Scientist: The target is an RNA polymerase sigma-70 region 4 domain-containing protein from Bacillota.

Target sequence: MKNILYDGYLGPRLPREVQLKRVQRVMQEELTPLQRETLIAFYFQEQTLTQIAADRGVNKSTVCRTLKRAEAKLRRYLKY

Starting nanobody, numbered sequentially along the chain: QVQLQESGGGLVQPGGSLRLSCAASGFSLDGYSMSWVRQAPGEGREWVSYIDGFDDDIYYADSVKGRFTIARDNVKNTLYLLMDSLKSDDTAVYYCARLLFGLPPDLGYGGLAVWGQGTQVTVSS

Here is the predicted structure of the unmutated complex.
């Protein structure tokens, strides 16, 4: 059995402002423009997956793959 | 206004079952990774379950695996936790969380998640 995301203990380790700065740095330095724009549209502008896909003329699954790749990069670079 | 509201908690006997609901308002659940987290009296928070935002890959803590089931209903915009075979150790306040960028809280980014208010589950004989 794998718990690849959690070790069974949860709690903030860092102030929220530090968390945000780290996220912003990785978004600027490690993501492609498309990945960054897609994360902003979905998470900060709170557009739906369907809306983003329609605006870009692509399938919803294409938007999801872009988000998943961006999220994988963020998890990799935001590990402690 | 983005909000999560848990419900469905209560008092049950050992071996009993409960279904928790986490109703989302102000955003669509579709595409968001979500998690259930619990906190027993006098203890820190313990991760319970995670569901990936689009492909619905699902993960459970070892302590609940085989007994709890996470599910998402995008039509009702609601996350569920079906709890079976409840034990006294399951007594806790249960919270749902919407994860920013799919970042699990155990990486220290729990302050970026949107948390619900919690629902109490009490398992006592």
């Amino acid at each position: 059995m794998k718990n690849i995301l959690y070790d069974g203990y949860l709690g903030p380790r860092l102030p929220r402002e530090v968390q945000l700065k780290r996220v912003q740095r990785v978004m600027q330095e490690e993501l492609t423009p498309l990945q960054r724009e897609t994360l902003i549209a979905f998470y900060f502008q709170e557009q739906t997956l369907t809306q983003i896909a329609a605006d870009r003329g692509v399938n919803k699954s294409t938007v999801c793959r872009t988000l998943k790749r961006a999220e994988a990069k963020l998890r990799r670079y935001l590990k402690y | 206004q983005v909000q999560l509201q848990e419900s469905g908690g209560g008092l049950v006997q050992p071996g009993g079952s409960l279904r928790l609901s986490c109703a989302a308002s102000g955003f669509s659940l579709d595409g968001y990774s979500m998690s259930w987290v619990r906190q027993a009296p006098g203890e820190g928070r313990e991760w319970v379950s995670y569901i990936d935002g689009f492909d619905d890959d699902i993960y459970y803590a070892d302590s609940v695996k085989g007994r709890f089931t996470i599910a998402r209903d995008n039509v009702k915009n609601t996350l569920y936790l079906l709890m079976d075979s409840l034990k006294s150790d399951d007594t806790a306040v249960y919270y749902c969380a919407r994860l920013l960028f799919g970042l699990p809280p155990d990486l220290g980014y729990g302050g970026l998640a949107v948390w619900g208010q919690g629902t109490q589950v009490t398992v006592s004989s």

All structures and binding outcomes here are computed predictions, not measurements.

Following G108N in the binder's CDR3, how does the variant compare with our template, the starting design?

Colleague: It is predicted to bind comparably. The backbone hydrogen bond to target Q19 survives, the new side chain rests against target L14, and binder L107 reaches target R13. These additions bring no clear benefit, so G108 stays.

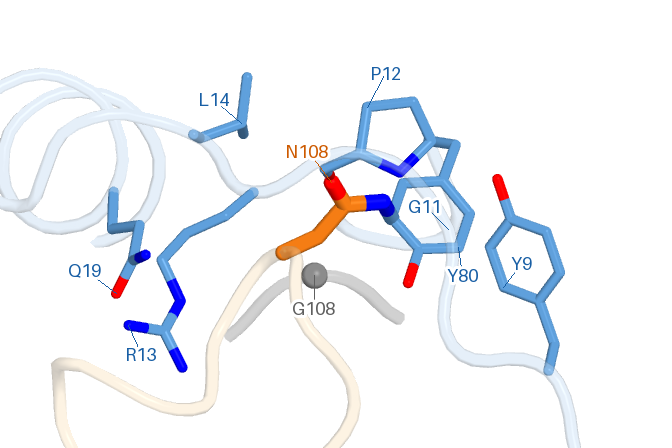
G108N near target R13, L14 and Q19, with the old side chain gray, the new one orange and target residues blue. Dashes in these pictures mark polar contacts in a single prediction; the text goes by what most predictions agree on, which may be fewer bonds.

Scientist: Does binding rise after F101P, G102Y and L103P together in CDR3?

Colleague: No, predicted binding falls sharply. In the template, F101 sits among target V23, M27, L39, Y43, F44 and L74, a hydrophobic patch formed by helices. G102 skims target Y43, E71 and R75, and L103 leans on target R75 and L78. The variant has no reliable placement, and the loss can't be assigned to any one substitution.

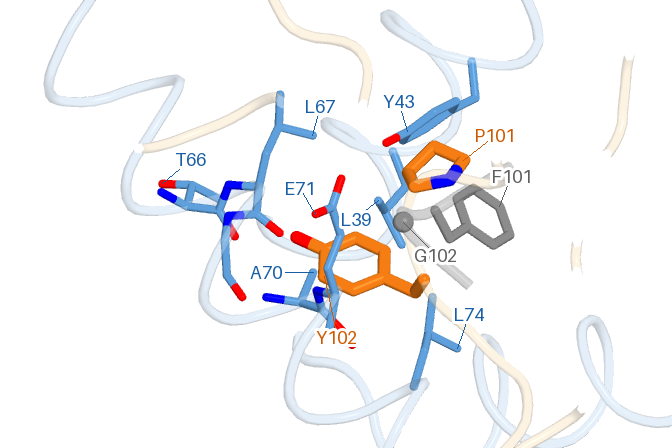
F101P and G102Y laid onto the template's pose, near target L39, Y43, E71 and L74.

Scientist: I'm tempted to drop F101V on its own. Would I miss a better binder?

Colleague: No, drop it; predicted binding declines steeply, with no convincing bound arrangement. Valine is hydrophobic, but probably too short to span the patch that the phenyl ring covers.

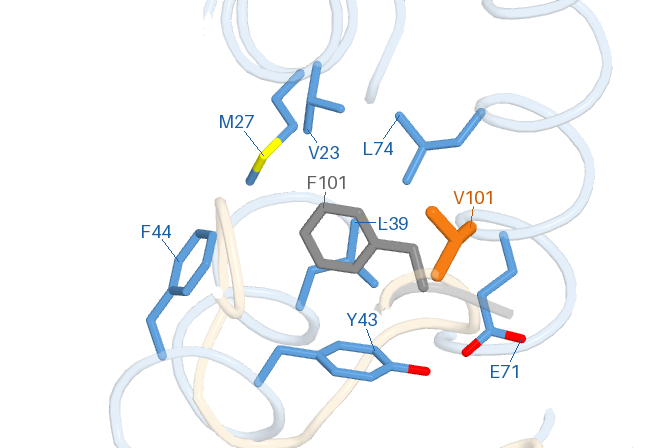
F101V laid onto the template's pose, among target V23, M27, Y43 and F44.

Scientist: Could F101P alone weaken the interaction?

Colleague: Yes, it is predicted to weaken it greatly, and the binder's placement becomes uncertain. Proline removes the aromatic ring and restricts the backbone. This substitution is enough for a large loss even with binder G102 and L103 intact.

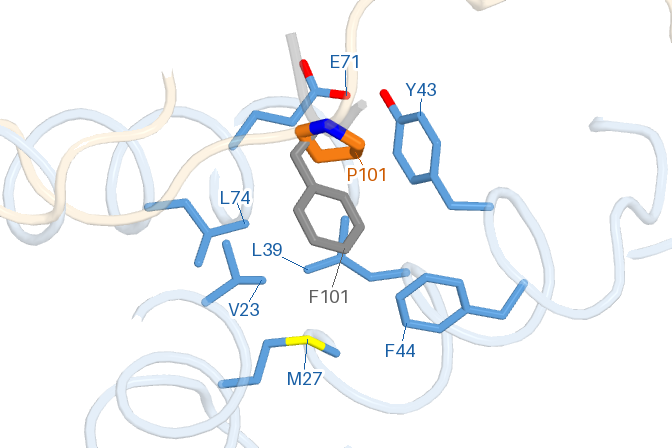
F101P laid onto the template's pose, among target L39, Y43, F44 and L74.

Scientist: Any binding penalty from Y59F in CDR2?

Colleague: None predicted, and no bonus either. Y59 only grazes target K2, and phenylalanine has no lasting contact, so the hydroxyl seems dispensable. Elsewhere, binder L103 gains target L74 while framework W47 loses target Y6. The template keeps Y59.

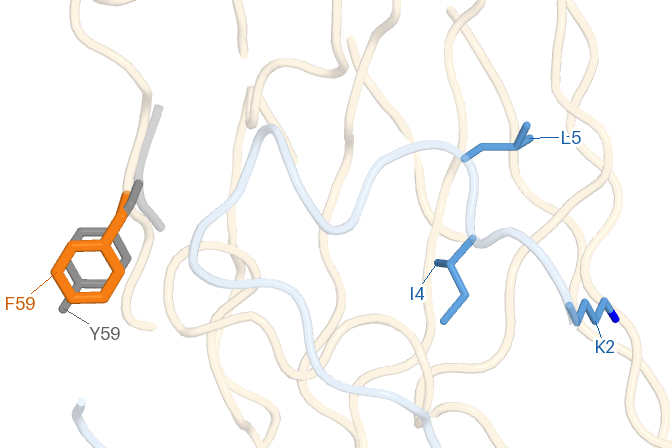
Y59F near target K2, I4 and L5.

Scientist: Is L99I in CDR3 likely to strengthen binding?

Colleague: No, the prediction is neutral. Either isomer just brushes target Y43. Binder F101 trades target M27 and L39 for L20, and binder R98 loses its salt bridge to target E46. The interface apparently tolerates that rearrangement, but L99 stays.

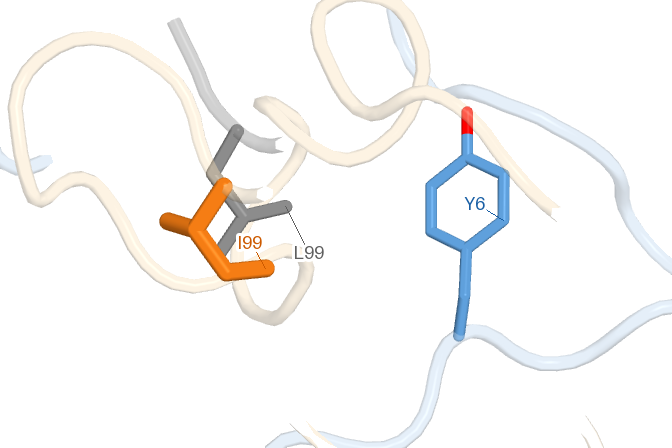
L99I with target Y6.

Scientist: Following Y109T in CDR3, how does the variant compare with the template?

Colleague: Modelled binding is comparable. Y109 lies against target Q19, V23 and L78 and hydrogen bonds to the L78 backbone, while threonine hardly reaches them. Binder R98 also loses its salt bridge. However, binder L103 gains target L74, and binder L107 gains packing with target R75 and a backbone hydrogen bond to target R22, which may compensate. Y109 is retained.

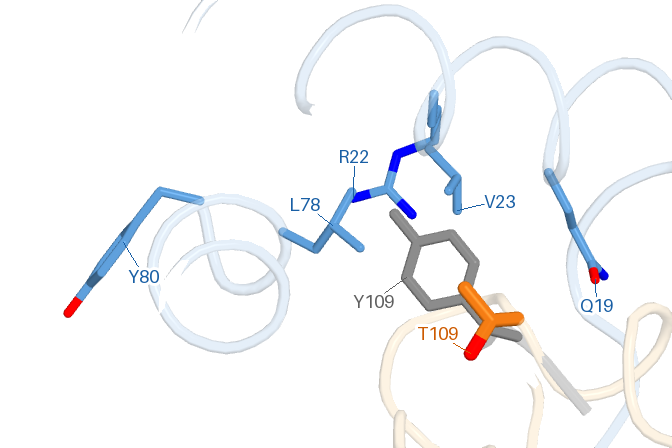
Y109T near target Q19, R22, V23 and L78.

Scientist: Does binding rise after F101H?

Colleague: No, it is predicted to fall a long way, leaving no dependable complex. Histidine keeps a flat ring but is smaller and more polar. Taken with valine and proline, this suggests that the patch around target Y43 and F44 needs both bulk and hydrophobicity.

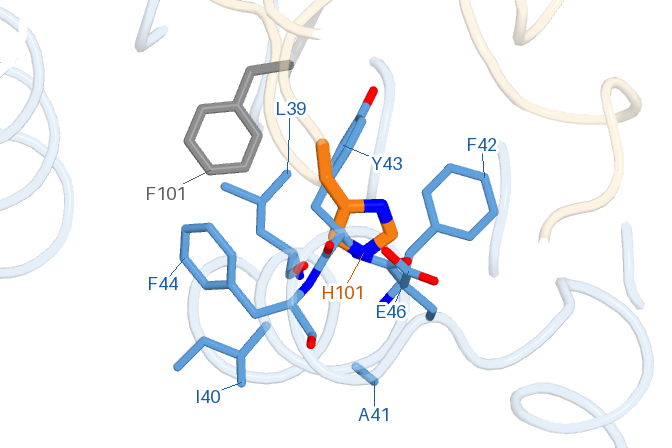
F101H laid onto the template's pose, near target L39, F42, Y43 and F44.

Scientist: Would skipping G31R in CDR1 mean missing a better binder?

Colleague: No, predicted binding declines. G31 sits lightly against target F42, Y43 and L49, and the variant can't be placed with confidence. A long, charged side chain may fit poorly beside those largely nonpolar residues.

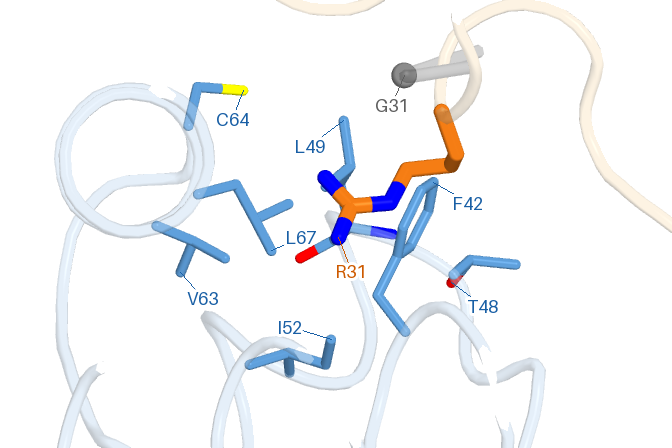
G31R laid onto the template's pose, near target F42, L49 and L67.

Scientist: Could F54I in CDR2, with L99I and P105S in CDR3, weaken the interaction?

Colleague: Yes, a large weakening is predicted, with no trustworthy bound structure. In the template, F54 contacts target L49, K60 and C64, P105 rests on target Y6, and L99 grazes target Y43. L99I was neutral alone, so suspicion falls on the branched isoleucine at 54, the loss of proline's rigidity, or the combination.

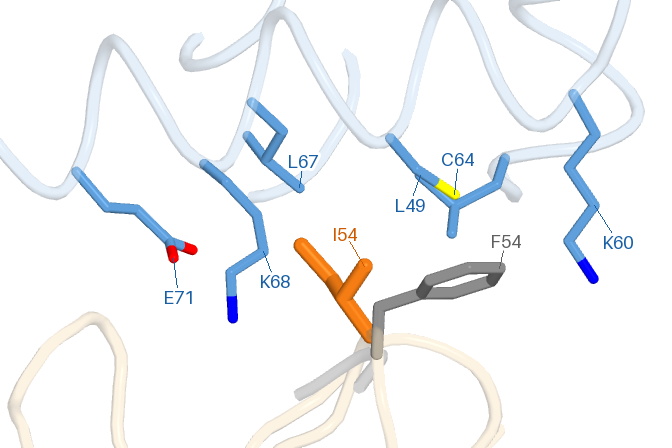
F54I near target L49, K60, C64 and L67.

Scientist: Any penalty from L103M in CDR3?

Colleague: None is expected, nor any bonus. Methionine covers target R75 and L78 as leucine does, and binder F101 adds a backbone hydrogen bond to R75. Either hydrophobic chain seems adequate, and L103 stays.

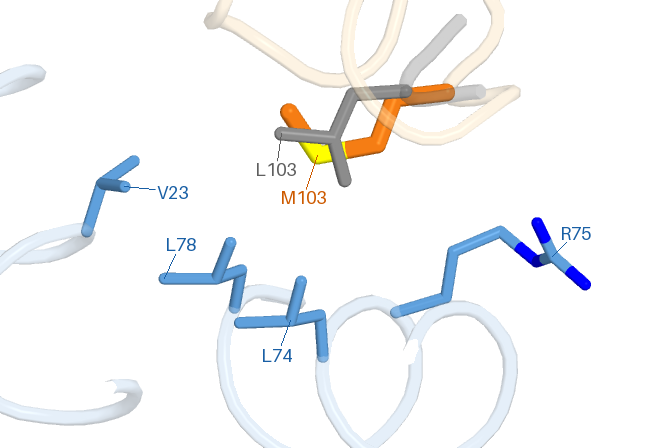
L103M near target L74, R75 and L78.

Scientist: Is L107R in CDR3 likely to strengthen binding?

Colleague: No, it is predicted to be neutral. Leucine's packing against target K79 gives way to a glancing contact with target Y80, while binder D106 picks up target L10. The leucine contact appears replaceable, but the template is unchanged.

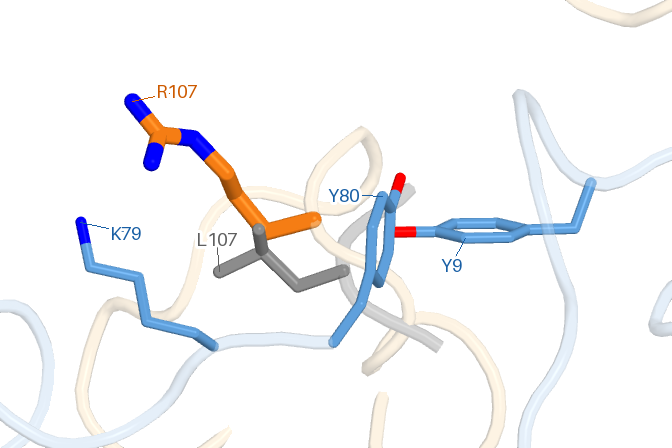
L107R near target Y9, K79 and Y80.

Scientist: Following D106E in CDR3, how does binding compare?

Colleague: The variant is predicted to bind better and becomes the template. Aspartate rests on target Y6, whereas the longer glutamate, with the same charge, only skims target L5, Y6 and L10. The contacts don't explain the gain.

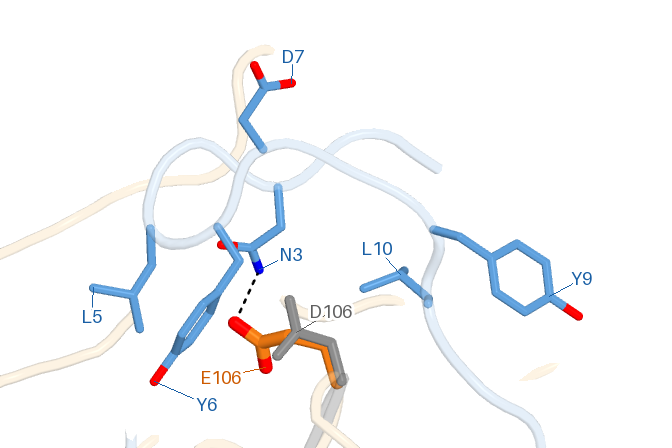
D106E near target L5, Y6 and L10.

Scientist: Does binding rise if we follow that with E106S?

Colleague: Yes, predicted binding rises, and S106 is carried forward. Serine settles against target Y6, binder G102 gains a backbone hydrogen bond to target Y43, and binder L107 meets target R75. Removing the negative charge may help the loop seat itself, though charge can't explain why glutamate beat aspartate.

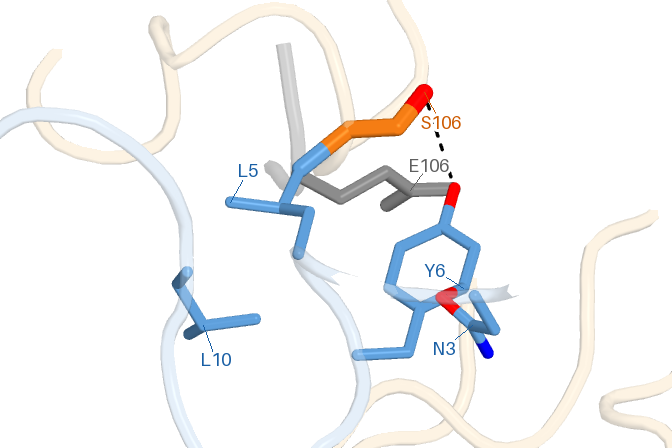
E106S near target N3, L5, Y6 and L10.

Scientist: I'm tempted to drop the CDR3 combination G102E, P105Y and G111T. Would I miss anything better?

Colleague: No, computed binding declines severely, and no clear pose emerges. In the template, G102 makes backbone hydrogen bonds to target Y43 and R75, and G111 makes them to target R16 and Q19. P105 only brushes target L10. Adding side chains to the glycines could disrupt those close approaches, but none of these substitutions is isolated.

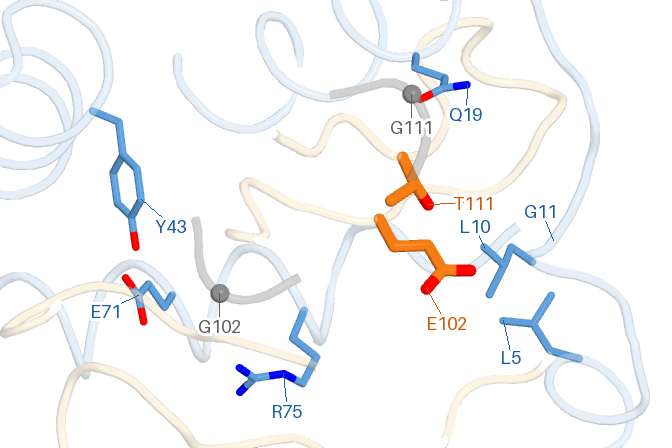
G102E and G111T laid onto the template's pose, near target Q19, Y43, E71 and R75.

Scientist: Could F54L and D56G in CDR2, with S106Y in CDR3, weaken the interaction?

Colleague: Unlikely; they are predicted to strengthen it, and all three enter the template. F54 by now lies against target C64, L67 and K68, and leucine keeps those contacts. G56 gives up aspartate's salt bridge to target K68. Y106 exchanges serine's packing on target Y6 for light contact with target K2 and Y9, and binder W47 also loses Y6. Those contacts offer no clear reason for the improvement.

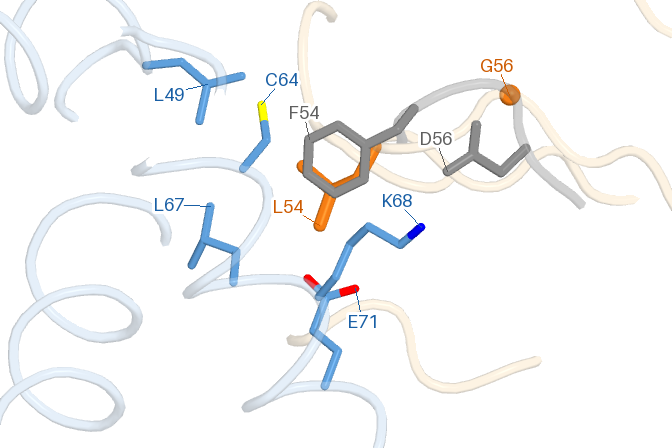
F54L and D56G near target C64, L67 and K68.

Scientist: Any binding penalty from Y106R?

Colleague: Yes, a penalty is predicted, so Y106 stays. Arginine packs against target Y6, while tyrosine merely grazes target K2 and Y9, so closer contact is a poor guide here. The side chain at 106 matters, but the reason is unclear.

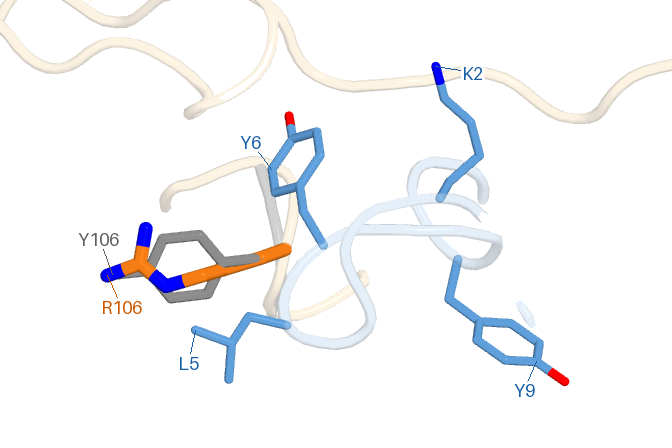
Y106R near target K2, Y6 and Y9.

Scientist: Are L54N, L99G and Y106P together likely to strengthen binding?

Colleague: No, they are predicted to weaken it drastically, with no credible docking. Asparagine puts a polar group where L54 meets target C64, L67 and K68. L99 and Y106 touch the target only lightly, but glycine could loosen CDR3 and proline could distort it. Any of these might contribute.

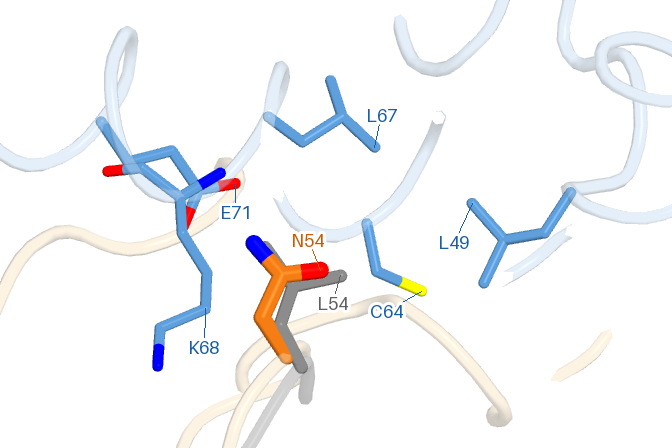
L54N laid onto the template's pose, near target C64, L67 and K68.

Scientist: Following the reversion G56D, how does the variant compare with the template?

Colleague: It is expected to bind comparably, so G56 stays. Neither residue holds a steady contact, and the salt bridge to target K68 doesn't return. This suggests that the earlier gain came from F54L, S106Y or both.

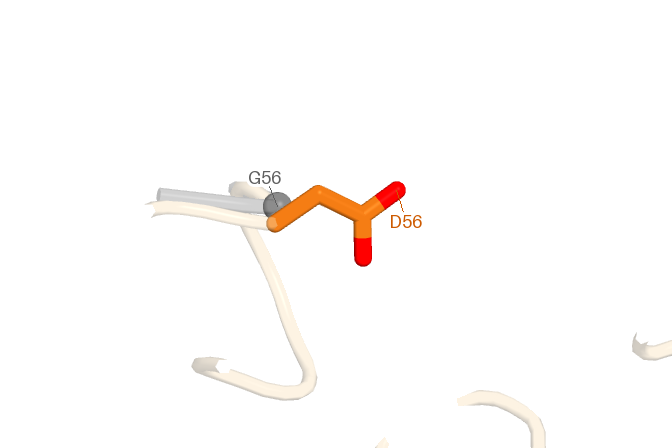
G56D, with no target residue close enough to be drawn.

Scientist: Which design is best overall?

Colleague: The current template, which carries F54L, D56G and D106Y relative to the start. It is predicted to bind far better than the starting design, and its interface is modelled with confidence.

Final sequence: QVQLQESGGGLVQPGGSLRLSCAASGFSLDGYSMSWVRQAPGEGREWVSYIDGLDGDIYYADSVKGRFTIARDNVKNTLYLLMDSLKSDDTAVYYCARLLFGLPPYLGYGGLAVWGQGTQVTVSS

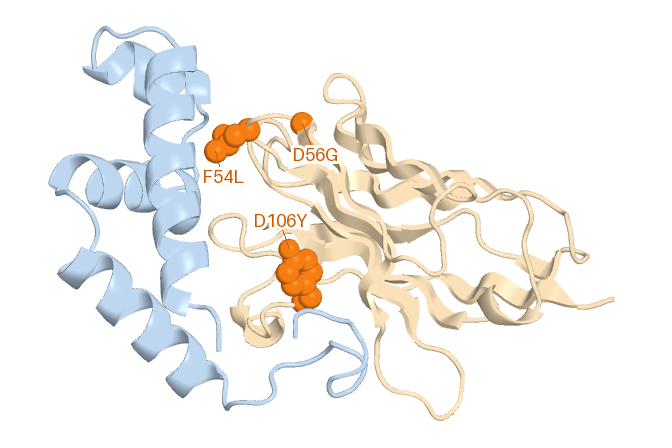
The whole final complex, with the target pale blue, the binder pale orange and the side chains that differ from the start as orange spheres.

Scientist: So what does this target want from a binder?

Colleague: The predictions favor a large hydrophobic ring at binder position 101, facing target V23, M27, L39, Y43, F44 and L74. Valine, proline and histidine are all poor replacements for that phenylalanine. Nearby, binder 103 accepts leucine or methionine against target L78. At binder 54, leucine or phenylalanine suits the surface around target C64 and L67.

Around this core, the final model has binder Y32 and L100 on target Y43, binder Y109 and L112 around target Q19, and salt bridges from binder D30 to target K60 and binder R98 to target E46. That last bridge and the Y109 ring appear dispensable.

The predictions also favor avoiding arginine at binder 31 and keeping G102 and G111, whose backbones hydrogen bond to the target, although the evidence for those two comes only from combined substitutions. Binder 56, 59, 99, 107 and 108 tolerate the single substitutions tried without benefit. The position that rewards tuning is binder 106, near the target's N-terminal loop. There the predictions favor uncharged serine or tyrosine, with serine ahead of the acidic residues and tyrosine ahead of arginine.